Student: The target is the restriction endonuclease BglII, with this sequence: MNWYNNESDGKLFAGVKKGIAMMNTLNKYFPADILEKYEIYSYYHAAEILSAAYPNEFHELIDALRNVDISIDDILEAGGNESAIPPKFKKVLFPKGWAETRVHGDLHIELTIRSGEEENRSFVLQDYVNGYNIDFFKNKIALDTEWNSKDQTFDRDLMAMRTYYEFNIISMGIIITRGTELKTFPKHYGLNKYGASTTWMGKLTYRLDSRRSGGCPILAIGITPRCIRGYQPDNLTSD

The starting design is a 66-residue minibinder: MRERLREFFLKNFGSEELFEQFMEKYGDKVERSGGLYLNIFNALLDFFGDEADNVSDYFFDFFILR

Structure prediction before any mutation:
Amino acid sequence: MNWYNNESDGKLFAGVKKGIAMMNTLNKYFPADILEKYEIYSYYHAAEILSAAYPNEFHELIDALRNVDISIDDILEAGGNESAIPPKFKKVLFPKGWAETRVHGDLHIELTIRSGEEENRSFVLQDYVNGYNIDFFKNKIALDTEWNSKDQTFDRDLMAMRTYYEFNIISMGIIITRGTELKTFPKHYGLNKYGASTTWMGKLTYRLDSRRSGGCPILAIGITPRCIRGYQPDNLTSD
Amino acid sequence: MRERLREFFLKNFGSEELFEQFMEKYGDKVERSGGLYLNIFNALLDFFGDEADNVSDYFFDFFILR
Repeated sequence: MNWYNNESDGKLFAGVKKGIAMMNTLNKYFPADILEKYEIYSYYHAAEILSAAYPNEFHELIDALRNVDISIDDILEAGGNESAIPPKFKKVLFPKGWAETRVHGDLHIELTIRSGEEENRSFVLQDYVNGYNIDFFKNKIALDTEWNSKDQTFDRDLMAMRTYYEFNIISMGIIITRGTELKTFPKHYGLNKYGASTTWMGKLTYRLDSRRSGGCPILAIGITPRCIRGYQPDNLTSD
Repeated sequence: MRERLREFFLKNFGSEELFEQFMEKYGDKVERSGGLYLNIFNALLDFFGDEADNVSDYFFDFFILR
């Protein structure tokens, strides 16, 4: 079954997803130029939370999305690997104070037992939380990029974000990945490592629709061909 | 959590041997975490690596969706 090429689940839900985004009033929050270049979905009111509660970080994100400079040559030199893309986002986000961050913590519990028959108890679970690095963190917002990894990498991101959300370390997460139009590349580029089982927007929305973020608000941002300087569709050279 | 993990391995991979291999390498990490799903999930992904299909789906179906 060719479900990853059949956006009928995605089209029914993409129509509903765009309708959900319209219900979340993306036009009110995102500039038109951003909406033309990026495929955006707001889960659990992520757009409202970001724009209303974190306006500084929201404007920094908008500025970063405008200024990130990805060329087709960056992608071709990497041969379908991710190595060229994460540095592009580091270049536009790190100077704004977004930082690589690791979550680590111990759990300290004290029981006050008021029966009069037992002593109080206390204990420590060291390394109770020992998560992976967050690519970009500021205030209460985690942001990760995923370009061309195995699609299960989204589950690693979402498991971490839902855990940090539960601990009130973050109020929301942002995931930037390949948009639906970049699920694969035009054949003339010879980029055979891109495919349905790698990280692209359809694999992310599938997981978000299945509530794998555990209710953690997620802003999903898809890079489209319009973000890539020098991108040429297959038929541009037709006569 | 140990017994639930054993059931997870038997149900999804049919293999107590894989369970014992996992616990040999990651058992201390699982115990230290007090059963925190983040730590167990990351250990499972690290153990199976990129070669194991559907590990994430199995985890969510078994532990989260109930």

How does it sit on the target?

Tutor: All the complexes here are computer models, so every binding outcome is a prediction, not a measurement. The binder mainly uses helices 3 and 4. Its Leu38, Phe41, Phe59 and Phe60 gather around Met159 on a target helix, while its Leu36 rests on Tyr128 and Val129 in a target loop. Binder residues Arg32, Asp46, Asp53 and Asp57 form salt bridges with the target's Asp127, Arg156, Lys150 and Arg212, respectively.

Student: What happens with L36F+N42D?

Tutor: That variant scores below the start. In a binder loop, Phe36 keeps the target's Tyr128 but trades Val129 for Thr163. On helix 3, Asp42 stays against the target's Tyr132 and adds a salt bridge to Arg156. Elsewhere, losses include the hydrogen bond from binder Asp46 to Tyr132. The two mutations' effects cannot be separated here.

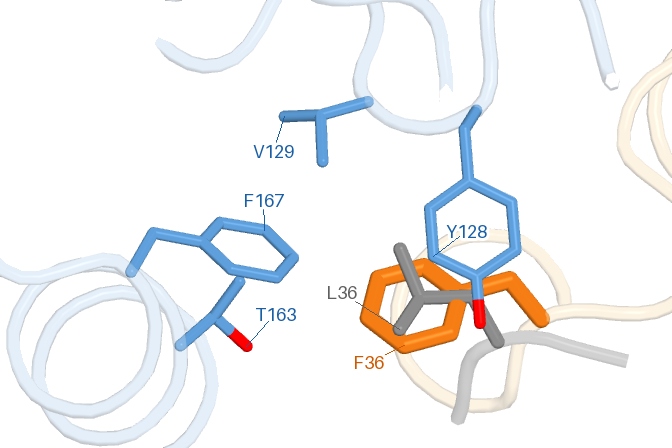
L36F is shown near target Tyr128, Val129, Thr163 and Phe167, with the old side chain gray, the new one orange and target residues blue. In every panel, a dashed line is a polar contact in that particular model; the text counts only contacts that most of the models share.

Student: And G34Q+A52V?

Tutor: It ranks higher and becomes the current lead. Both mutations lie in binder loops. Gln34 packs against the target's Leu125, which glycine only grazed, and the backbone hydrogen bond at position 52 moves from the target's Lys150 to Gln152. Either change could account for the gain.

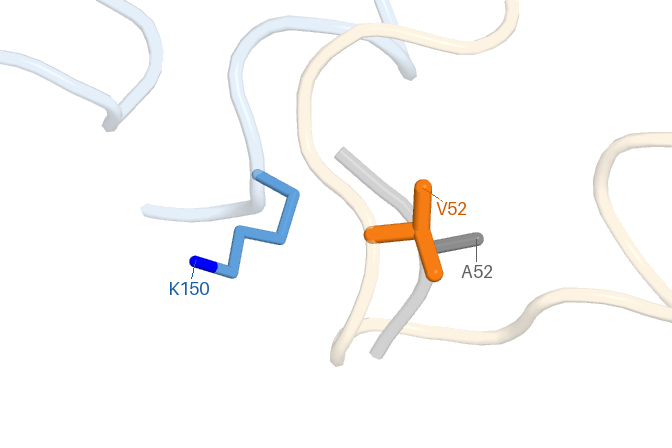
A52V is shown beside target Lys150.

Student: What does F41L do?

Tutor: Predicted affinity increases, so Leu41 is carried forward. On helix 3, it touches the target's Asp155 and Met159 as phenylalanine did. New hydrogen bonds join binder Asn42 to target Arg156, and the backbone of binder Asn54 to target Gln152. The smaller hydrophobic side chain may let the surfaces settle together better.

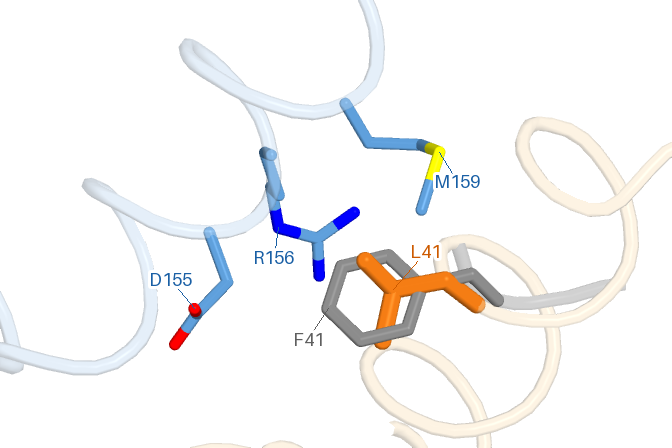
F41L is shown with target Asp155, Arg156 and Met159.

Student: What about L36F alone?

Tutor: It is predicted to be deleterious. Phe36 retains the target's Tyr128 and Val129 and also reaches Thr163 and Phe167. The contacts don't explain the drop, but they show that touching more of the target need not help.

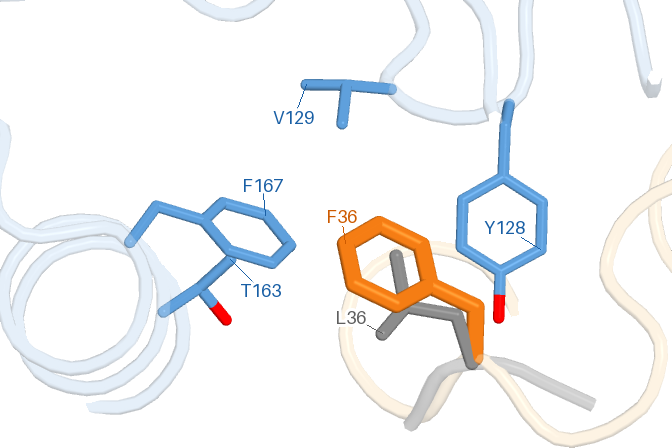
L36F appears among target Tyr128, Val129, Thr163 and Phe167.

Student: How does N39H fare?

Tutor: It is predicted to be neutral, and Asn39 stays. On helix 3, histidine preserves asparagine's hydrogen bonds to the target's Tyr132 and the backbone of Tyr128, adding some packing against Tyr132. Either polar side chain seems able to do this job.

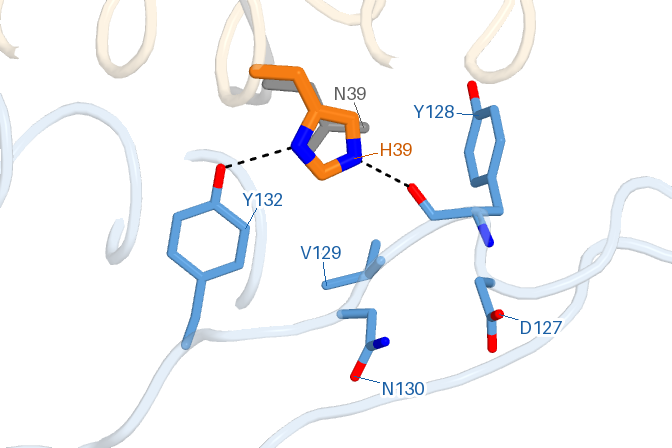
N39H is shown with target Tyr128, Asn130 and Tyr132.

Student: And D50N?

Tutor: It ranks about level with the current lead and is not kept. In the lead, this loop residue only brushes the target's Lys150, and asparagine does likewise, so the charge probably contributes little.

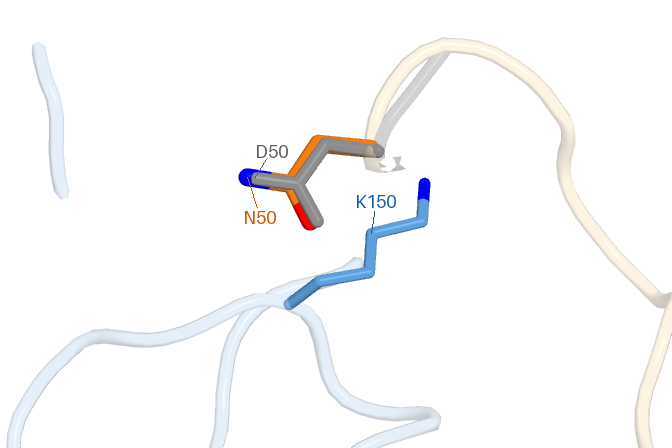
D50N appears beside target Lys150.

Student: What comes of L38I?

Tutor: Predicted affinity is essentially unchanged, so Leu38 remains. Both isomers reach from helix 3 to the target's Tyr132, Met159, Ala160 and Thr163. This largely nonpolar patch appears to accept either branching pattern.

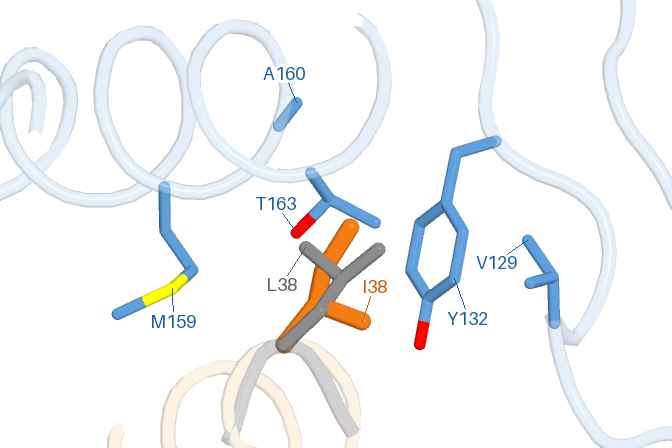
L38I is shown among target Tyr132, Met159, Ala160 and Thr163.

Student: What about the reversion Q34G?

Tutor: It scores above the current lead and replaces it. Glycine gives up most of the contact with the target's Leu125, so packing doesn't explain the gain; perhaps the loop prefers glycine's backbone freedom. This suggests that A52V drove the earlier paired improvement. The lead now carries F41L+A52V.

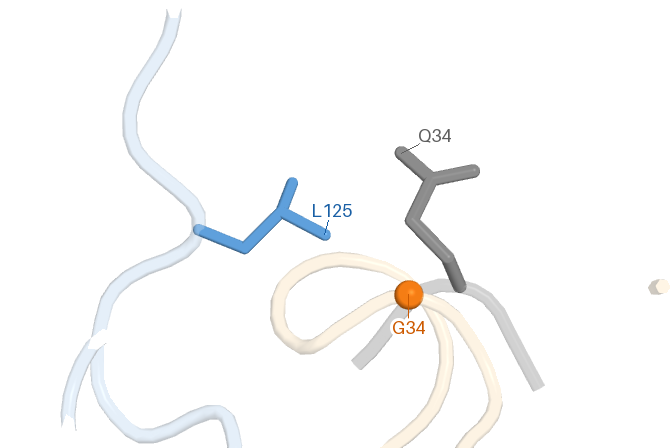
Q34G is shown next to target Leu125.

Student: How does L38Q+V52T compare?

Tutor: It ranks far lower. Gln38 meets the same target patch as leucine, and Thr52 keeps the backbone hydrogen bond to target Gln152. Burying a polar amide against Met159 and Ala160 is a plausible cost, since it must shed water, but V52T may contribute too.

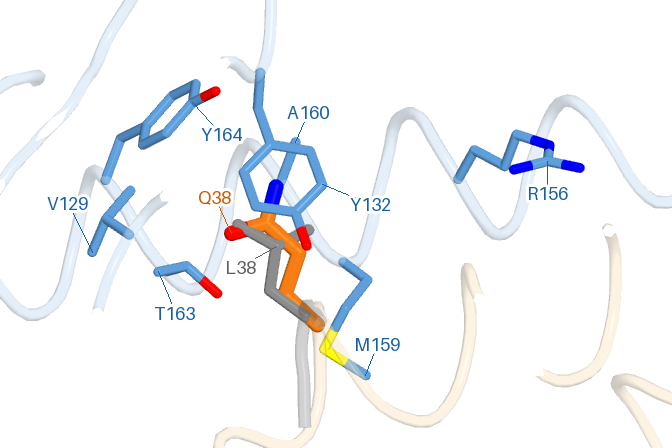
L38Q appears with target Tyr132, Met159, Ala160 and Thr163.

Student: And D46L?

Tutor: Predicted affinity decreases sharply. Asp46 on helix 3 forms a salt bridge with the target's Arg156, whereas leucine finds no lasting partner. The binder's Leu45 also loses Arg156, and its Asn54 loses the backbone bond to Gln152. The charge pair probably helps seat this whole stretch.

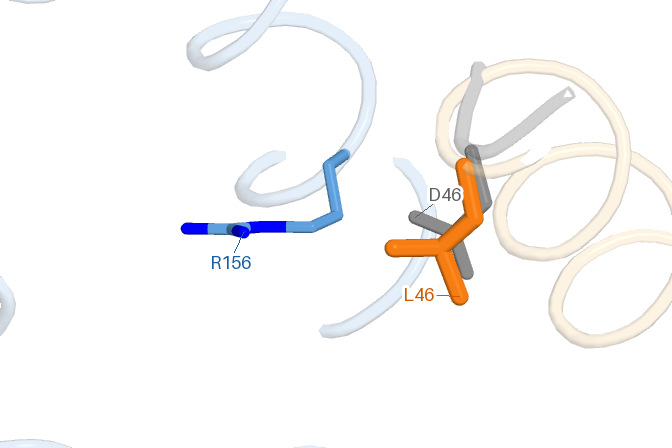
D46L is shown beside target Arg156.

Student: What happens with L41D?

Tutor: It scores far below the current lead. Leu41 lies against the target's Asp155 and Met159, but the variant cannot be placed reliably, so its contacts are unknown. A carboxylate there would presumably remove hydrophobic packing and repel Asp155.

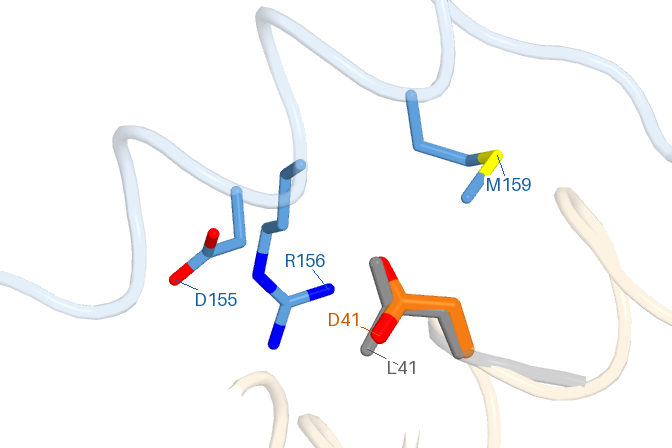
L41D is overlaid on the earlier design's pose, with target Asp155, Arg156 and Met159.

Student: What does L45F do?

Tutor: It is predicted to be strongly deleterious. Phe45 on helix 3 still touches the target's Gln152 and Arg156, but its binder neighbors suffer: Asn42 and Asp46 lose their bonds to Arg156, and Leu41 loses contact with target Asp155. The larger ring seems to crowd the network around that arginine.

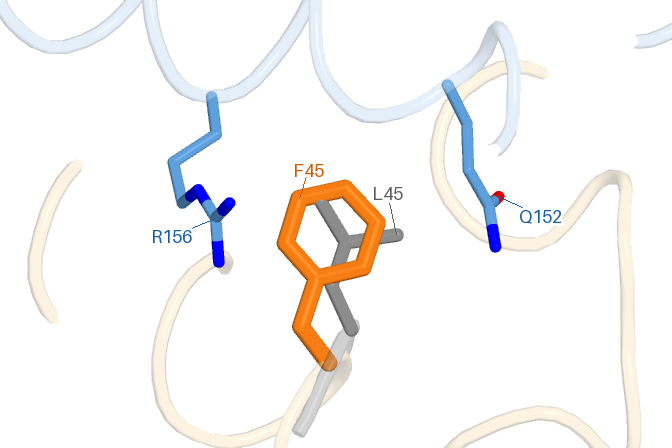
L45F is shown with target Gln152 and Arg156.

Student: And L36F on the current lead?

Tutor: Here it ranks much lower. Phe36 keeps the target's Tyr128 and exchanges Val129 for Thr163. Losing Val129 is unlikely to be the whole explanation, because the mutation also scores below leucine when that contact survives. Leucine's shape may simply suit this loop better.

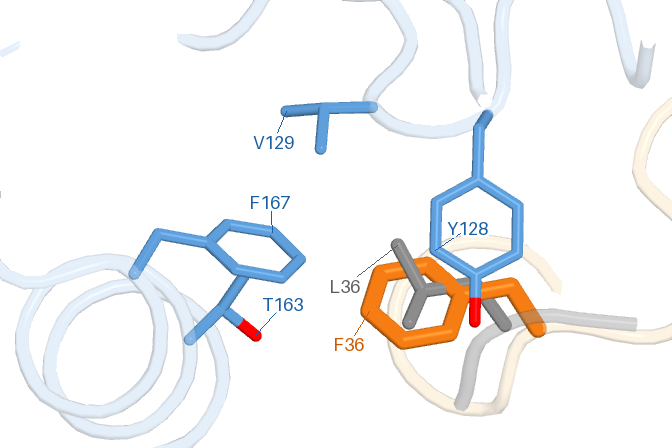
L36F is shown against target Tyr128, Val129, Thr163 and Phe167.

Student: How about R32F?

Tutor: Predicted affinity decreases. In the current lead, Arg32 on helix 2 lacks its starting salt bridge and only skims the target's Leu125 and Gln126. Phenylalanine just grazes Tyr128. Such faint contacts leave the result unexplained.

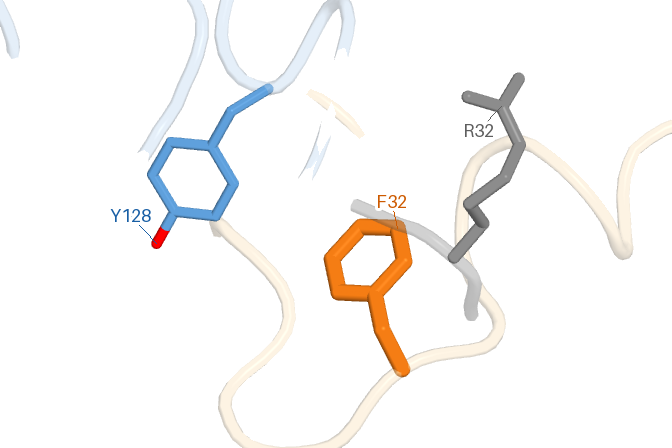
R32F appears near target Tyr128, with the old binder overlaid on the new pose.

Student: What is the effect of N39L?

Tutor: That variant scores below the current lead. Asn39 hydrogen bonds to the target's Tyr132 and to the backbone of Tyr128 and Asn130. Leucine is similar in size, but its side chain cannot form these bonds and hardly reaches Tyr132. Since histidine is tolerated, hydrogen bonding is probably what matters here.

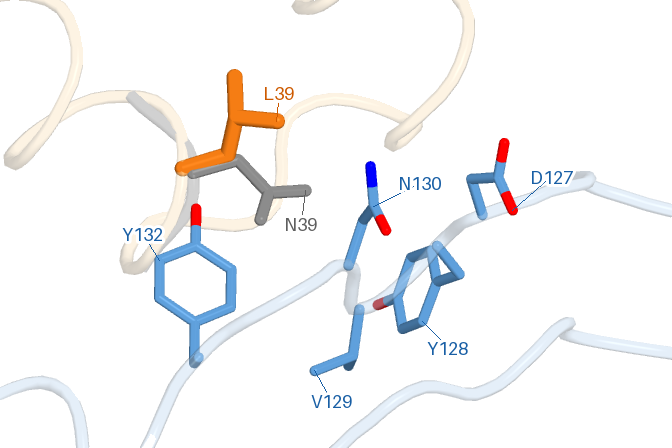
N39L is shown with target Tyr128, Asn130 and Tyr132.

Student: And V55T+F60H?

Tutor: Together they are predicted to be highly deleterious. Both sit on helix 4. Thr55 keeps the backbone hydrogen bond to target Gln152, although neighboring Asn54 loses its own. His60 stays against the target's Arg212 but replaces packing on Asp155 and Met159 with a hydrogen bond to Asp155. Uncovering Met159 may be costly, though neither mutation is tested alone.

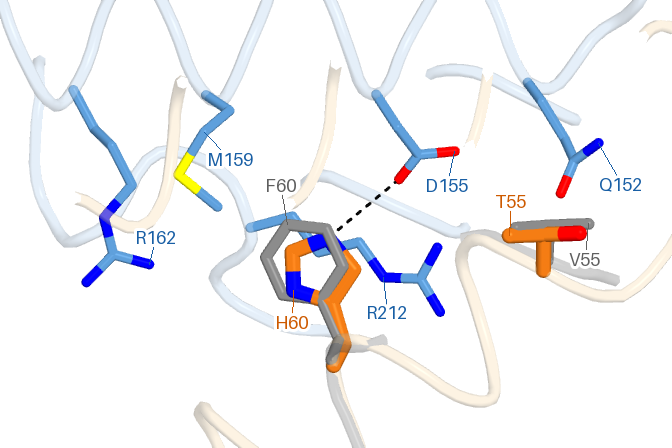
V55T+F60H is shown with target Gln152, Asp155, Met159 and Arg212.

Student: How does L38D fare?

Tutor: Predicted affinity decreases steeply. Of leucine's target partners, Asp38 retains only Met159, and binder Asn42 comes away from target Tyr132. A short, charged side chain seems ill suited to this patch, consistent with the isoleucine and glutamine variants.

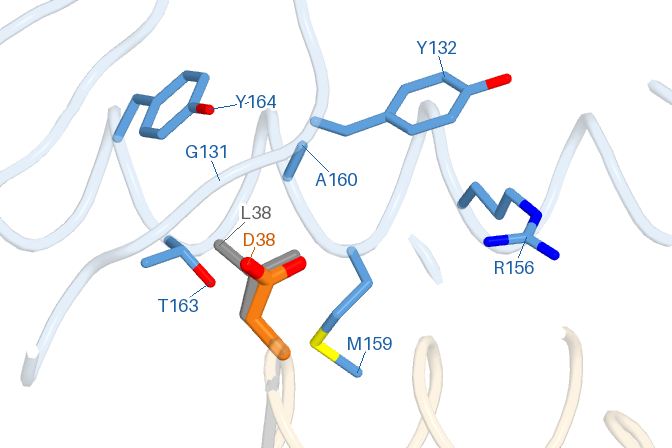
L38D appears among target Tyr132, Met159, Ala160 and Thr163.

Student: What about F59G?

Tutor: It ranks far lower than the current lead. Phe59 on helix 4 rests on the target's Met159, while glycine makes no stable contact. Binder Phe60 also loses Asp155 and Met159, although binder Ile64 now reaches the methionine. Glycine probably leaves a gap and may loosen the helix.

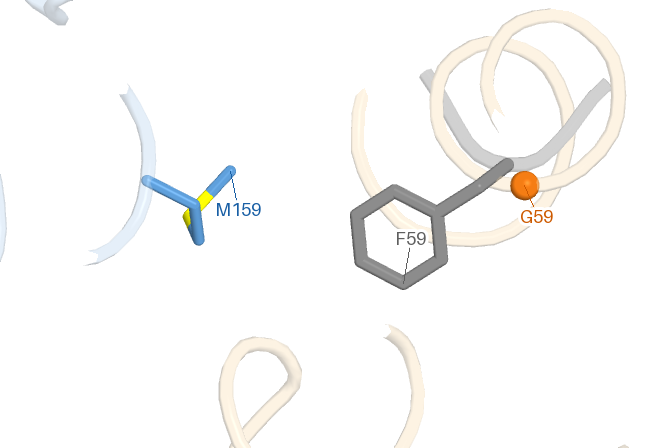
F59G is shown beside target Met159.

Student: Which design comes out best overall?

Tutor: The one carrying F41L+A52V, which scores far above the start and has a confidently predicted interface: MRERLREFFLKNFGSEELFEQFMEKYGDKVERSGGLYLNILNALLDFFGDEVDNVSDYFFDFFILR

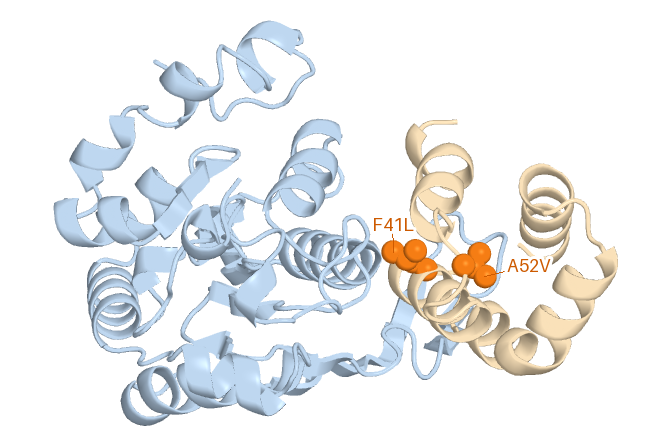
The final complex shows the target in pale blue and the binder in pale orange, with the side chains changed by F41L+A52V as orange spheres.

Student: So what does this target want from a binder?

Tutor: The predictions favor a hydrophobic cluster around the target's Met159, built from binder leucine or isoleucine at 38, leucine at 41, phenylalanine at 59 and probably phenylalanine at 60. At binder positions 36, 41 and 45, they prefer leucine to the bulkier phenylalanine.

Around that cluster, they favor matched polar groups: binder Asp46 facing target Arg156, and asparagine or histidine at 39 bonding to the target's loop backbone and Tyr132. The best model also holds target Gln152 through the backbone of binder Val52 and Asn54 to Ser56, and pairs binder Asp53 and Asp57 with target Lys150 and Arg212.

They disfavor acidic side chains at binder positions 38 and 41, glycine at 59, and swapping the polar groups at 39 or 46 for leucine.